# Fitting a nanobody to a helical face of a monooxygenase

How can a binder cover greasy side chains while satisfying the charged groups around them? This site on an antibiotic biosynthesis monooxygenase from Rhizobiaceae poses that problem: its helices and adjoining loops set isoleucine and aromatic rings among aspartates and glutamates, which are costly to strip of water.

Target sequence: MNVMTLTKSRTSIFRVDRMTCPADHRLALEDRLAIIHGYFETLPGCLYNKVAIADGGETVHLVTIVEWESQKALADAKAKVAEFYGAIDFDPKAFMAERGIVAEFGTYAGLAI

Starting nanobody: EVQLVESGGGLVQAGDSLRLSCTASGRTGDIYATAWFRQAPGKEREFVSVIKVSTGKTDYADSVRGRFSISADSAKNTVYLQMNSLKPEDTAVYYCAVFLLPRGGSSRRGSGGIHWGQGTQVTVSS

Modelled complex:
Amino acid sequence: MNVMTLTKSRTSIFRVDRMTCPADHRLALEDRLAIIHGYFETLPGCLYNKVAIADGGETVHLVTIVEWESQKALADAKAKVAEFYGAIDFDPKAFMAERGIVAEFGTYAGLAI
Amino acid sequence: EVQLVESGGGLVQAGDSLRLSCTASGRTGDIYATAWFRQAPGKEREFVSVIKVSTGKTDYADSVRGRFSISADSAKNTVYLQMNSLKPEDTAVYYCAVFLLPRGGSSRRGSGGIHWGQGTQVTVSS
């Protein structure tokens, strides 16, 4: 009996970002996320795109989860997104710093489990 | 809700011009930006141009920069795409899209994000 080699290749890439936001800046953050994540829907290889929130009184917590079909799809999307930010006059680093928004950015390879 | 009506597509010769229109109704006060996308047969949909409502700032895909011009008439809730020096490669269905803020008068029923028109065909023959 031959040893069976089990191979299952998944090349999808997840961007999972967690944000902590003062409650009085929640609406501004939600507005910005709606625009930016709306743009993600237009980009090739965007397989999944959700934004979720946990209300914590003085501070809200958000997670954004976006799946891209490949590392190439993610890389191409990053370039398009940078152009879009310029087109709408948006500086994400400044936006977050000015509002006390703290983000933890994560990139994960999909696993076949 | 927002409704978008595109018009102005058609069949033209290479080198000709066309002007596309996108008229919005409904939640027009919630529009953050209006954009044009296009999709050629067998290709993925691609960005063409965008205008930001609050500033009038515009941007273009490199493939159309210098030939296409986006503008707005806020009194008519209409955004235009002036397409000059058309090439056969510009043949596509052109879609108007608006980026909506999630809040508005009836905000709980009107989601934010991107909302699409039905598209208008542009065909450029050589």

All structures and binding outcomes here are computed predictions, and none has been measured. Numbering runs sequentially along each chain, not by an antibody scheme.

The starting nanobody touches the target with its three binding loops, CDR1 to CDR3, and part of its framework. Each variant is compared with the reference, the best design so far. Mutations are always in the binder, and are carried forward only when the variant becomes the reference.

## CDR1 and CDR3 against the helical face

Q: Does Y32F, in CDR1, strengthen or weaken the predicted complex?

A: It weakens the predicted complex greatly. Binder Y32 hydrogen-bonds to target R32 and rests on target I35. Phenylalanine keeps the ring but lacks the hydroxyl, and the binder can no longer be placed reliably. This suggests that the hydroxyl helps anchor the loop.

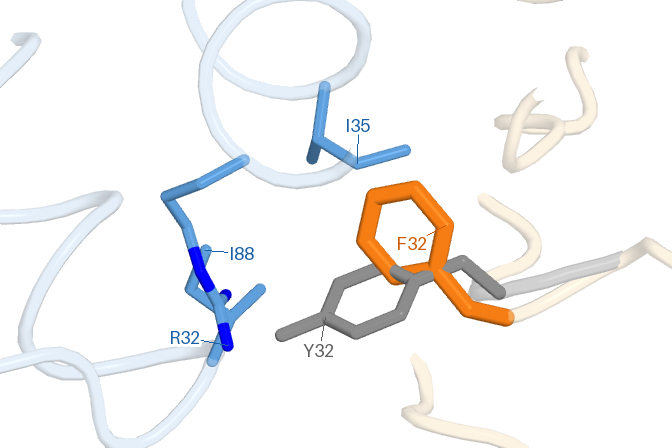
Y32F laid onto the reference pose, with the old side chain gray, the new one orange, and target R32, I35 and I88 blue. Dashes in these pictures mark polar contacts in a single prediction; the text follows the consensus of the predictions, so the two can differ.

Q: So if I introduce L100R in CDR3, does predicted binding go down?

A: Yes, predicted binding drops sharply. Leucine only grazes target A34 and I35, and arginine grazes just I35, yet the binder shifts. Binder K52 gains a salt bridge to target D89, while binder Y32 loses target R32 and I35. The leucine may help shape the loop.

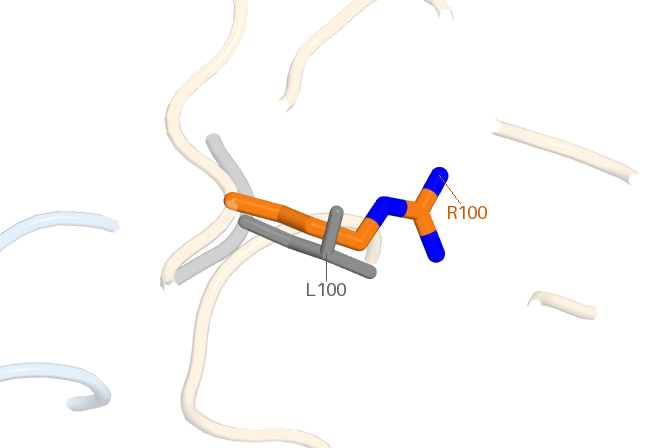
L100R, with the old binder laid onto the new pose.

Q: May I ask whether Y32H is bad news for predicted binding?

A: Yes, the prediction is far worse, and no trustworthy pose emerges. Histidine is aromatic and can hydrogen-bond, but it is shorter than tyrosine and may be unable to reach target R32 while covering target I35.

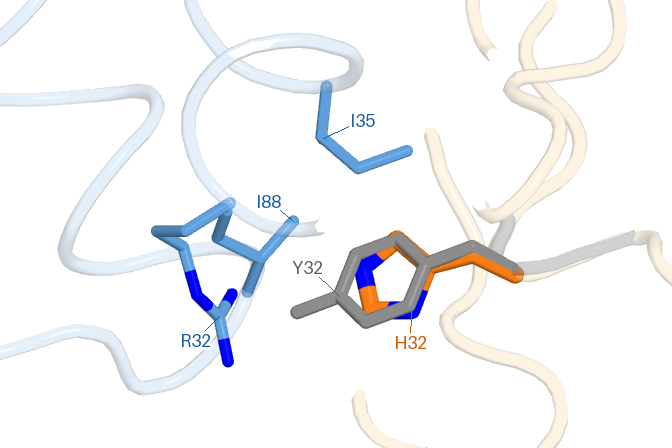
Y32H laid onto the reference pose, beside target R32, I35 and I88.

Q: Does I114P, late in CDR3, strengthen or weaken the modelled complex?

A: It weakens the modelled complex severely. Isoleucine lies against target G38, where the absence of a side chain allows a close approach. With proline the binder's placement is uncertain, perhaps because proline restricts the backbone and removes its amide hydrogen.

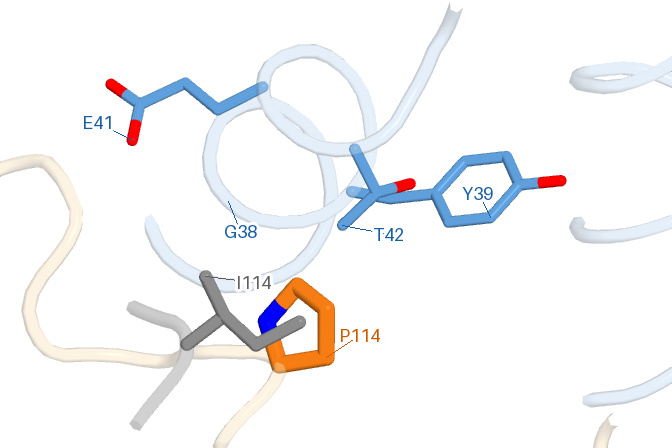
I114P with target G38, Y39, E41 and T42.

Q: If I introduce P102N in CDR3, does computed binding go down?

A: Yes, computed binding falls steeply. Proline sits against target D31 and A34, whereas asparagine offers only a backbone hydrogen bond to that aspartate. Binder F99 also loses target Y39, and binder K57 its packing against target D89. Proline's rigidity probably helps organize this loop.

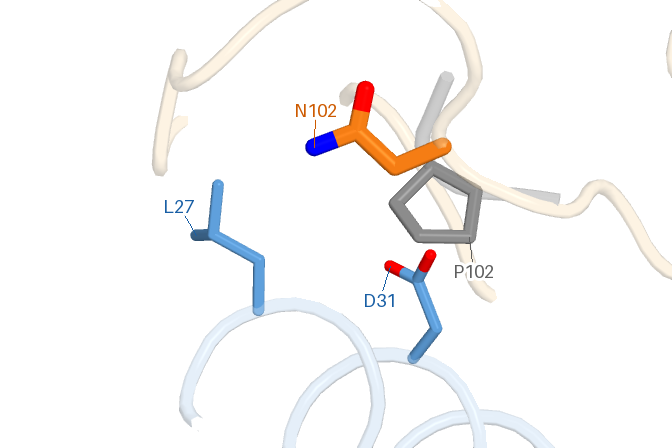
P102N near target L27 and D31, with the old binder laid onto the new pose.

## CDR2 and the polar contacts around the site

Q: Is V50L, in CDR2, bad news for predicted binding?

A: Yes, very bad news in the prediction. Valine touches target A87, and with leucine no dependable pose is found. Both are hydrophobic, so leucine's extra length or different branching is the likely trouble.

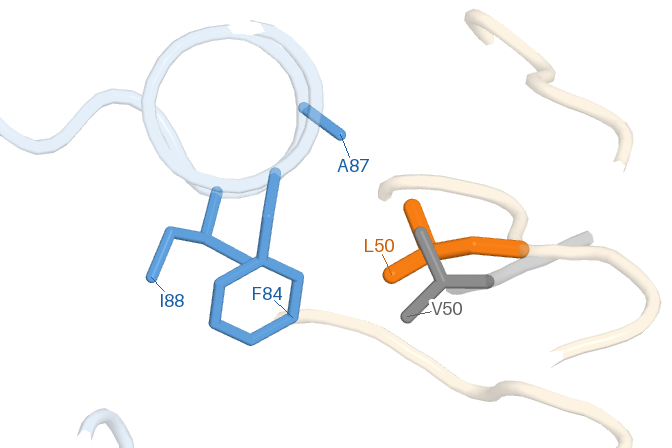
V50L with target F84, A87 and I88.

Q: Does R103N, in CDR3, strengthen or weaken the predicted complex?

A: It strengthens the predicted complex, and this variant becomes the reference. Arginine forms a salt bridge with target D31, leans on target L27 and hydrogen-bonds to that leucine's backbone. Asparagine keeps the packing and hydrogen-bonds to target E30 and D31, with a backbone hydrogen bond to the latter too. A compact neutral amide appears to fit this acidic patch better than a long, flexible cation.

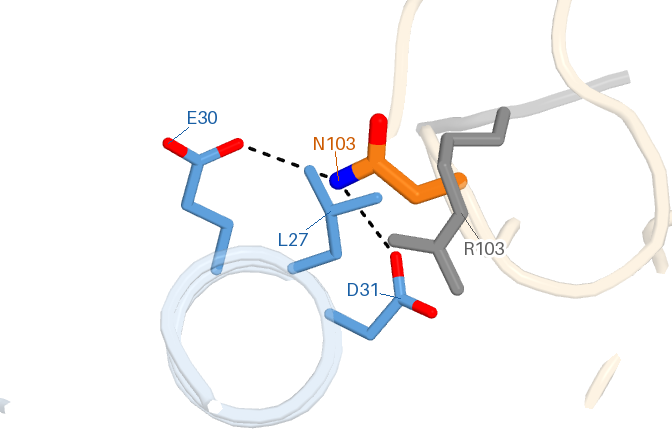
R103N with target L27, E30 and D31.

Q: So if I introduce N103K, does expected binding go down?

A: Yes, expected binding drops a long way. Asparagine's hydrogen bonds disappear, and lysine finds no lasting partner on the target. Binder K57 also loses its bond to the backbone of target G86. Opposite charge alone seems insufficient here.

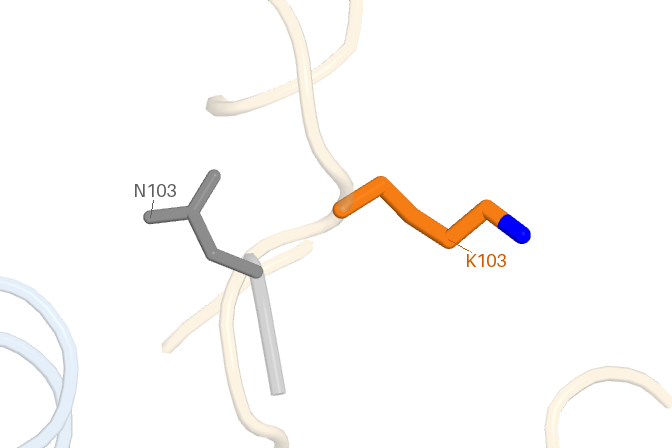
N103K, with the old binder laid onto the new pose.

Q: May I ask whether Y32Q is bad news for modelled binding?

A: Yes, modelled binding is far worse, with no reliable placement. In this reference, binder Y32 touches target I35 and I88 while bonding to target R32. Glutamine can hydrogen-bond, but presumably cannot replace the ring against those isoleucines.

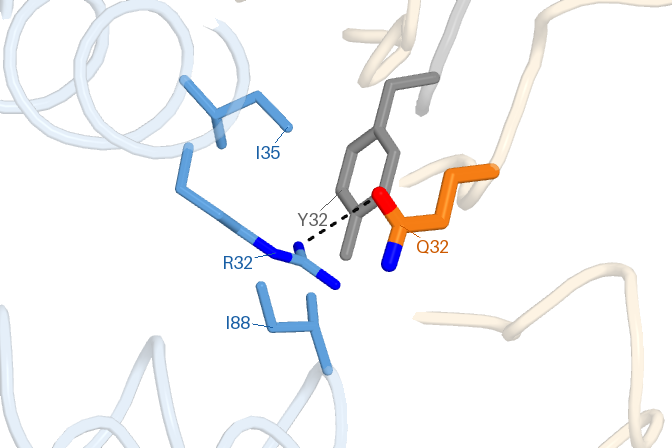
Y32Q with target R32, I35 and I88.

Q: Does D59I, in CDR2, strengthen or weaken the computed complex?

A: It weakens the computed complex. Isoleucine retains aspartate's contact with target A87 and also reaches target E83. That added contact puts hydrocarbon beside a carboxylate, which may lose water without gaining a hydrogen bond.

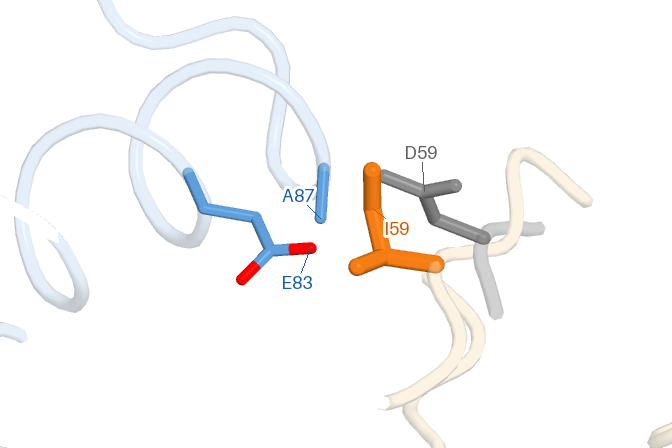
D59I with target E83 and A87.

Q: If I introduce Y32W, does predicted binding go down?

A: Yes, predicted binding falls sharply, and the pose becomes uncertain. Tryptophan is bulkier than tyrosine and carries its hydrogen-bond donor elsewhere, so it may fit poorly among target R32, I35 and I88.

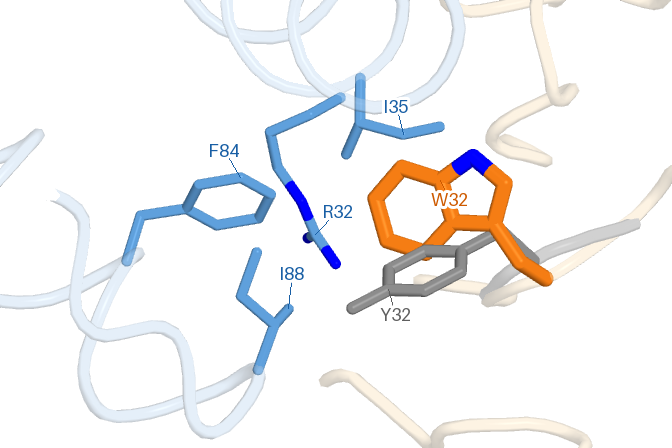
Y32W laid onto the reference pose, beside target R32, I35, F84 and I88.

Q: Would D59H be bad news for predicted binding?

A: No, the prediction is good news, and D59H joins R103N in the reference. Histidine keeps the contact with target A87, and both touches and hydrogen-bonds to target E83. Binder K57 gains contact with target A87 as well. Since isoleucine also removes the negative charge, the benefit more likely comes from giving the glutamate a polar partner.

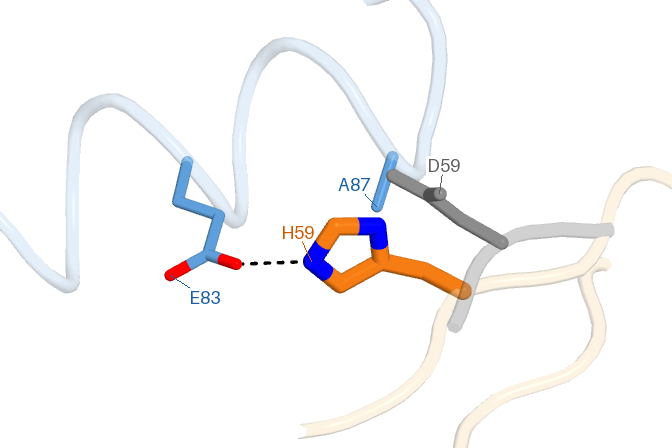
D59H with target E83 and A87.

## The aromatic contacts and the CDR3 loop

Q: Does F99Y, in CDR3, strengthen or weaken the modelled complex?

A: It weakens the modelled complex greatly. Phenylalanine nestles among target I35, G38, Y39 and F84. Tyrosine keeps all but the glycine, and its hydroxyl gains no hydrogen bond to the target. An unpaired polar group is probably costly in this hydrophobic patch.

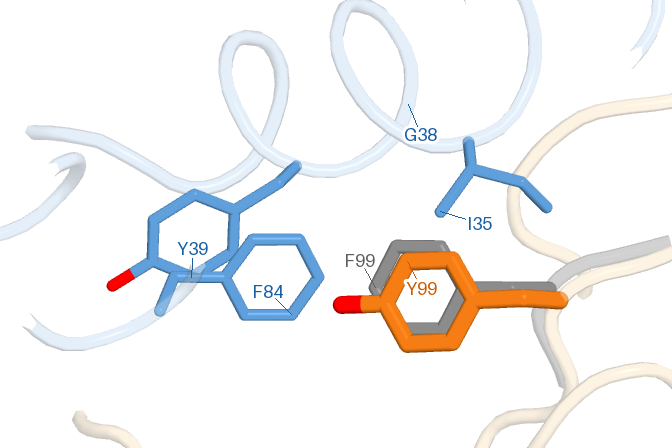
F99Y with target I35, G38, Y39 and F84.

Q: So if I introduce L101M in CDR3, does computed binding go down?

A: No, computed binding holds about steady, and the reference keeps leucine. Leucine touches target D31 and I35, while methionine touches only the aspartate. The lost contact appears to matter little when a similarly sized hydrophobic side chain stands in.

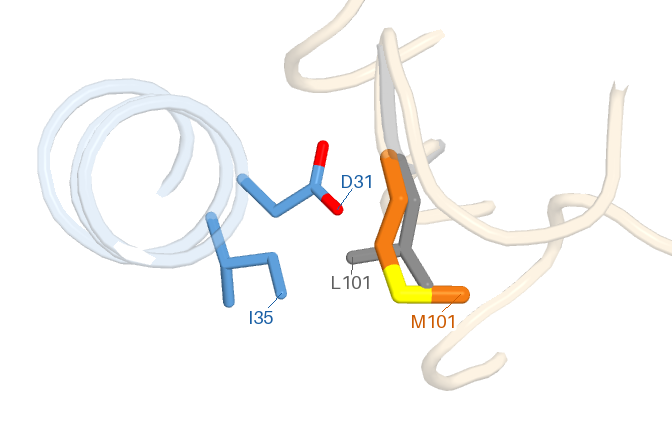
L101M with target D31 and I35.

Q: May I ask whether N103D is bad news for expected binding?

A: Yes, expected binding is much worse. Asparagine engages target L27, E30 and D31, but aspartate holds no stable contact. Binder Y32 also loses its bond to the backbone of target I88. Although similar in shape, aspartate replaces a donor with a negative charge, which the acidic patch probably repels.

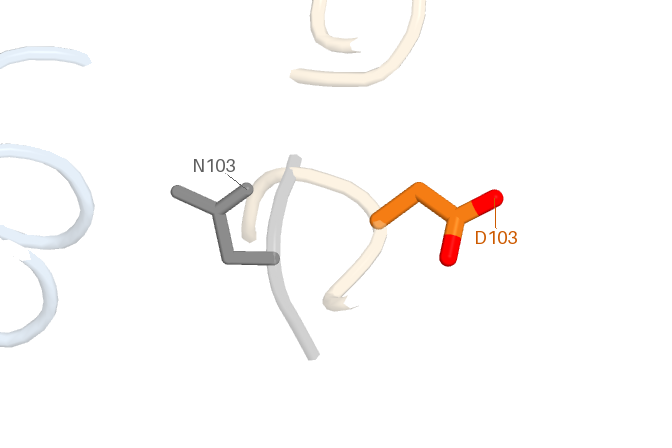
N103D, with the old binder laid onto the new pose.

Q: Does P102R strengthen or weaken the predicted complex?

A: It weakens the predicted complex. Arginine gives up target A34, reaches target L27, and forms a salt bridge and a backbone hydrogen bond with target D31. The binder shifts, gaining some contacts elsewhere but parting binder Y32 from target I35 and binder E44 from target P44. The new bonds apparently do not repay the loss of proline's shape.

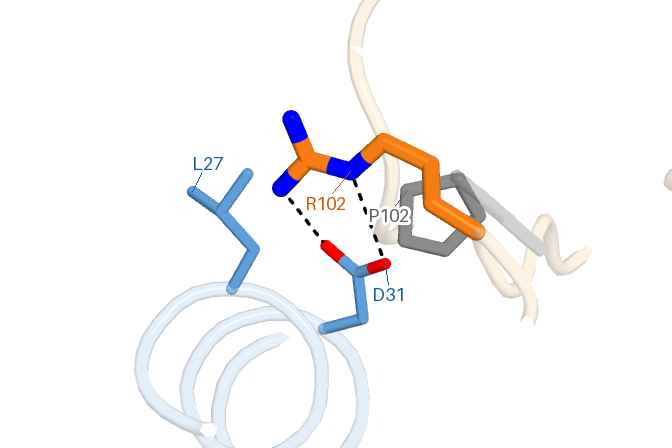
P102R near target L27 and D31, with the old binder laid onto the new pose.

Q: If I introduce F99W, does modelled binding go down?

A: Yes, modelled binding drops steeply. Tryptophan retains the packing against target I35, G38, Y39 and F84 and adds a hydrogen bond to the isoleucine's backbone. These contacts do not explain the loss, though the larger ring may strain the fit.

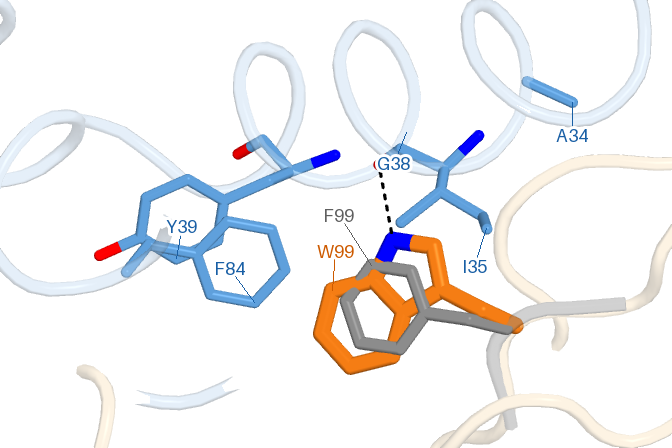
F99W with target A34, I35, G38, Y39 and F84.

Q: Is Y32T bad news for computed binding?

A: Yes, computed binding is far worse. The binder adopts a different pose, with threonine merely brushing target E41 in place of tyrosine's contacts with target R32, I35 and I88. A hydroxyl on so short a side chain seems no substitute for one on a ring.

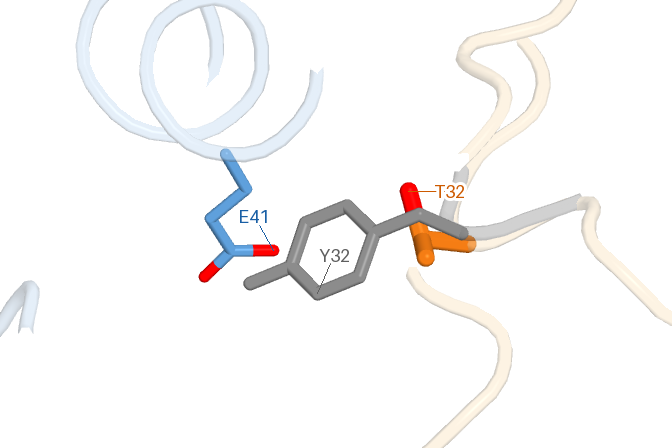
Y32T near target E41, with the old binder laid onto the new pose.

Q: Does L100E strengthen or weaken the predicted complex?

A: It weakens the predicted complex greatly. Leucine skims target A34 and I35, and glutamate skims only I35, so direct contacts explain little. With arginine also faring badly, the loop may need an uncharged, hydrophobic residue here.

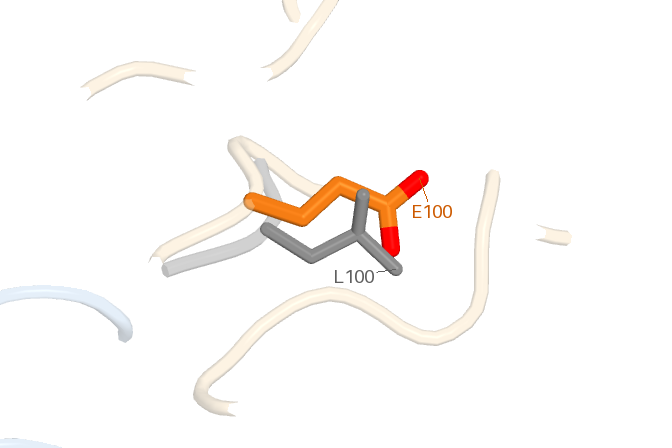
Close-up of L100E.

## The interface as a whole

The best design overall carries D59H/R103N. Its predicted binding is far better than the starting nanobody's, and its interface is modelled with confidence.

Final nanobody: EVQLVESGGGLVQAGDSLRLSCTASGRTGDIYATAWFRQAPGKEREFVSVIKVSTGKTHYADSVRGRFSISADSAKNTVYLQMNSLKPEDTAVYYCAVFLLPNGGSSRRGSGGIHWGQGTQVTVSS

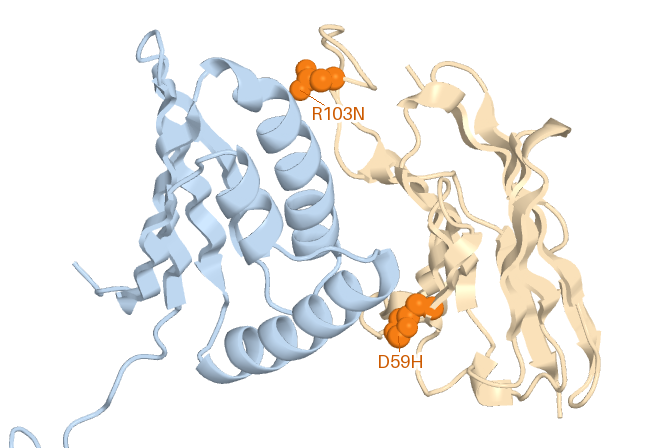
The final complex, with the target pale blue, the binder pale orange and the D59H/R103N side chains as orange spheres.

On the target's hydrophobic patch, the predictions favor particular aromatic shapes. Binder position 32 calls for tyrosine, with its ring against target I35 and I88 and a hydrogen bond to target R32. Binder position 99 calls for phenylalanine among target I35, G38, Y39 and F84, without an added hydroxyl or a larger ring.

At the acidic patches, they favor compact hydrogen-bond donors: binder N103 facing target E30 and D31, and binder H59 facing target E83. Binder K57 supplies a salt bridge to target D89, and framework residues F37, E44 and W116 cover target T42 and P44, though no variant tests these.

Around those contacts, the predictions favor keeping binder V50, L100, P102 and I114, while position 101 accepts leucine or methionine. They argue against charge at binder positions 100 and 103, extra bulk at 50, a purely greasy side chain at 59 and proline at 114, and against gaining a salt bridge at the price of moving binder Y32 off target I35.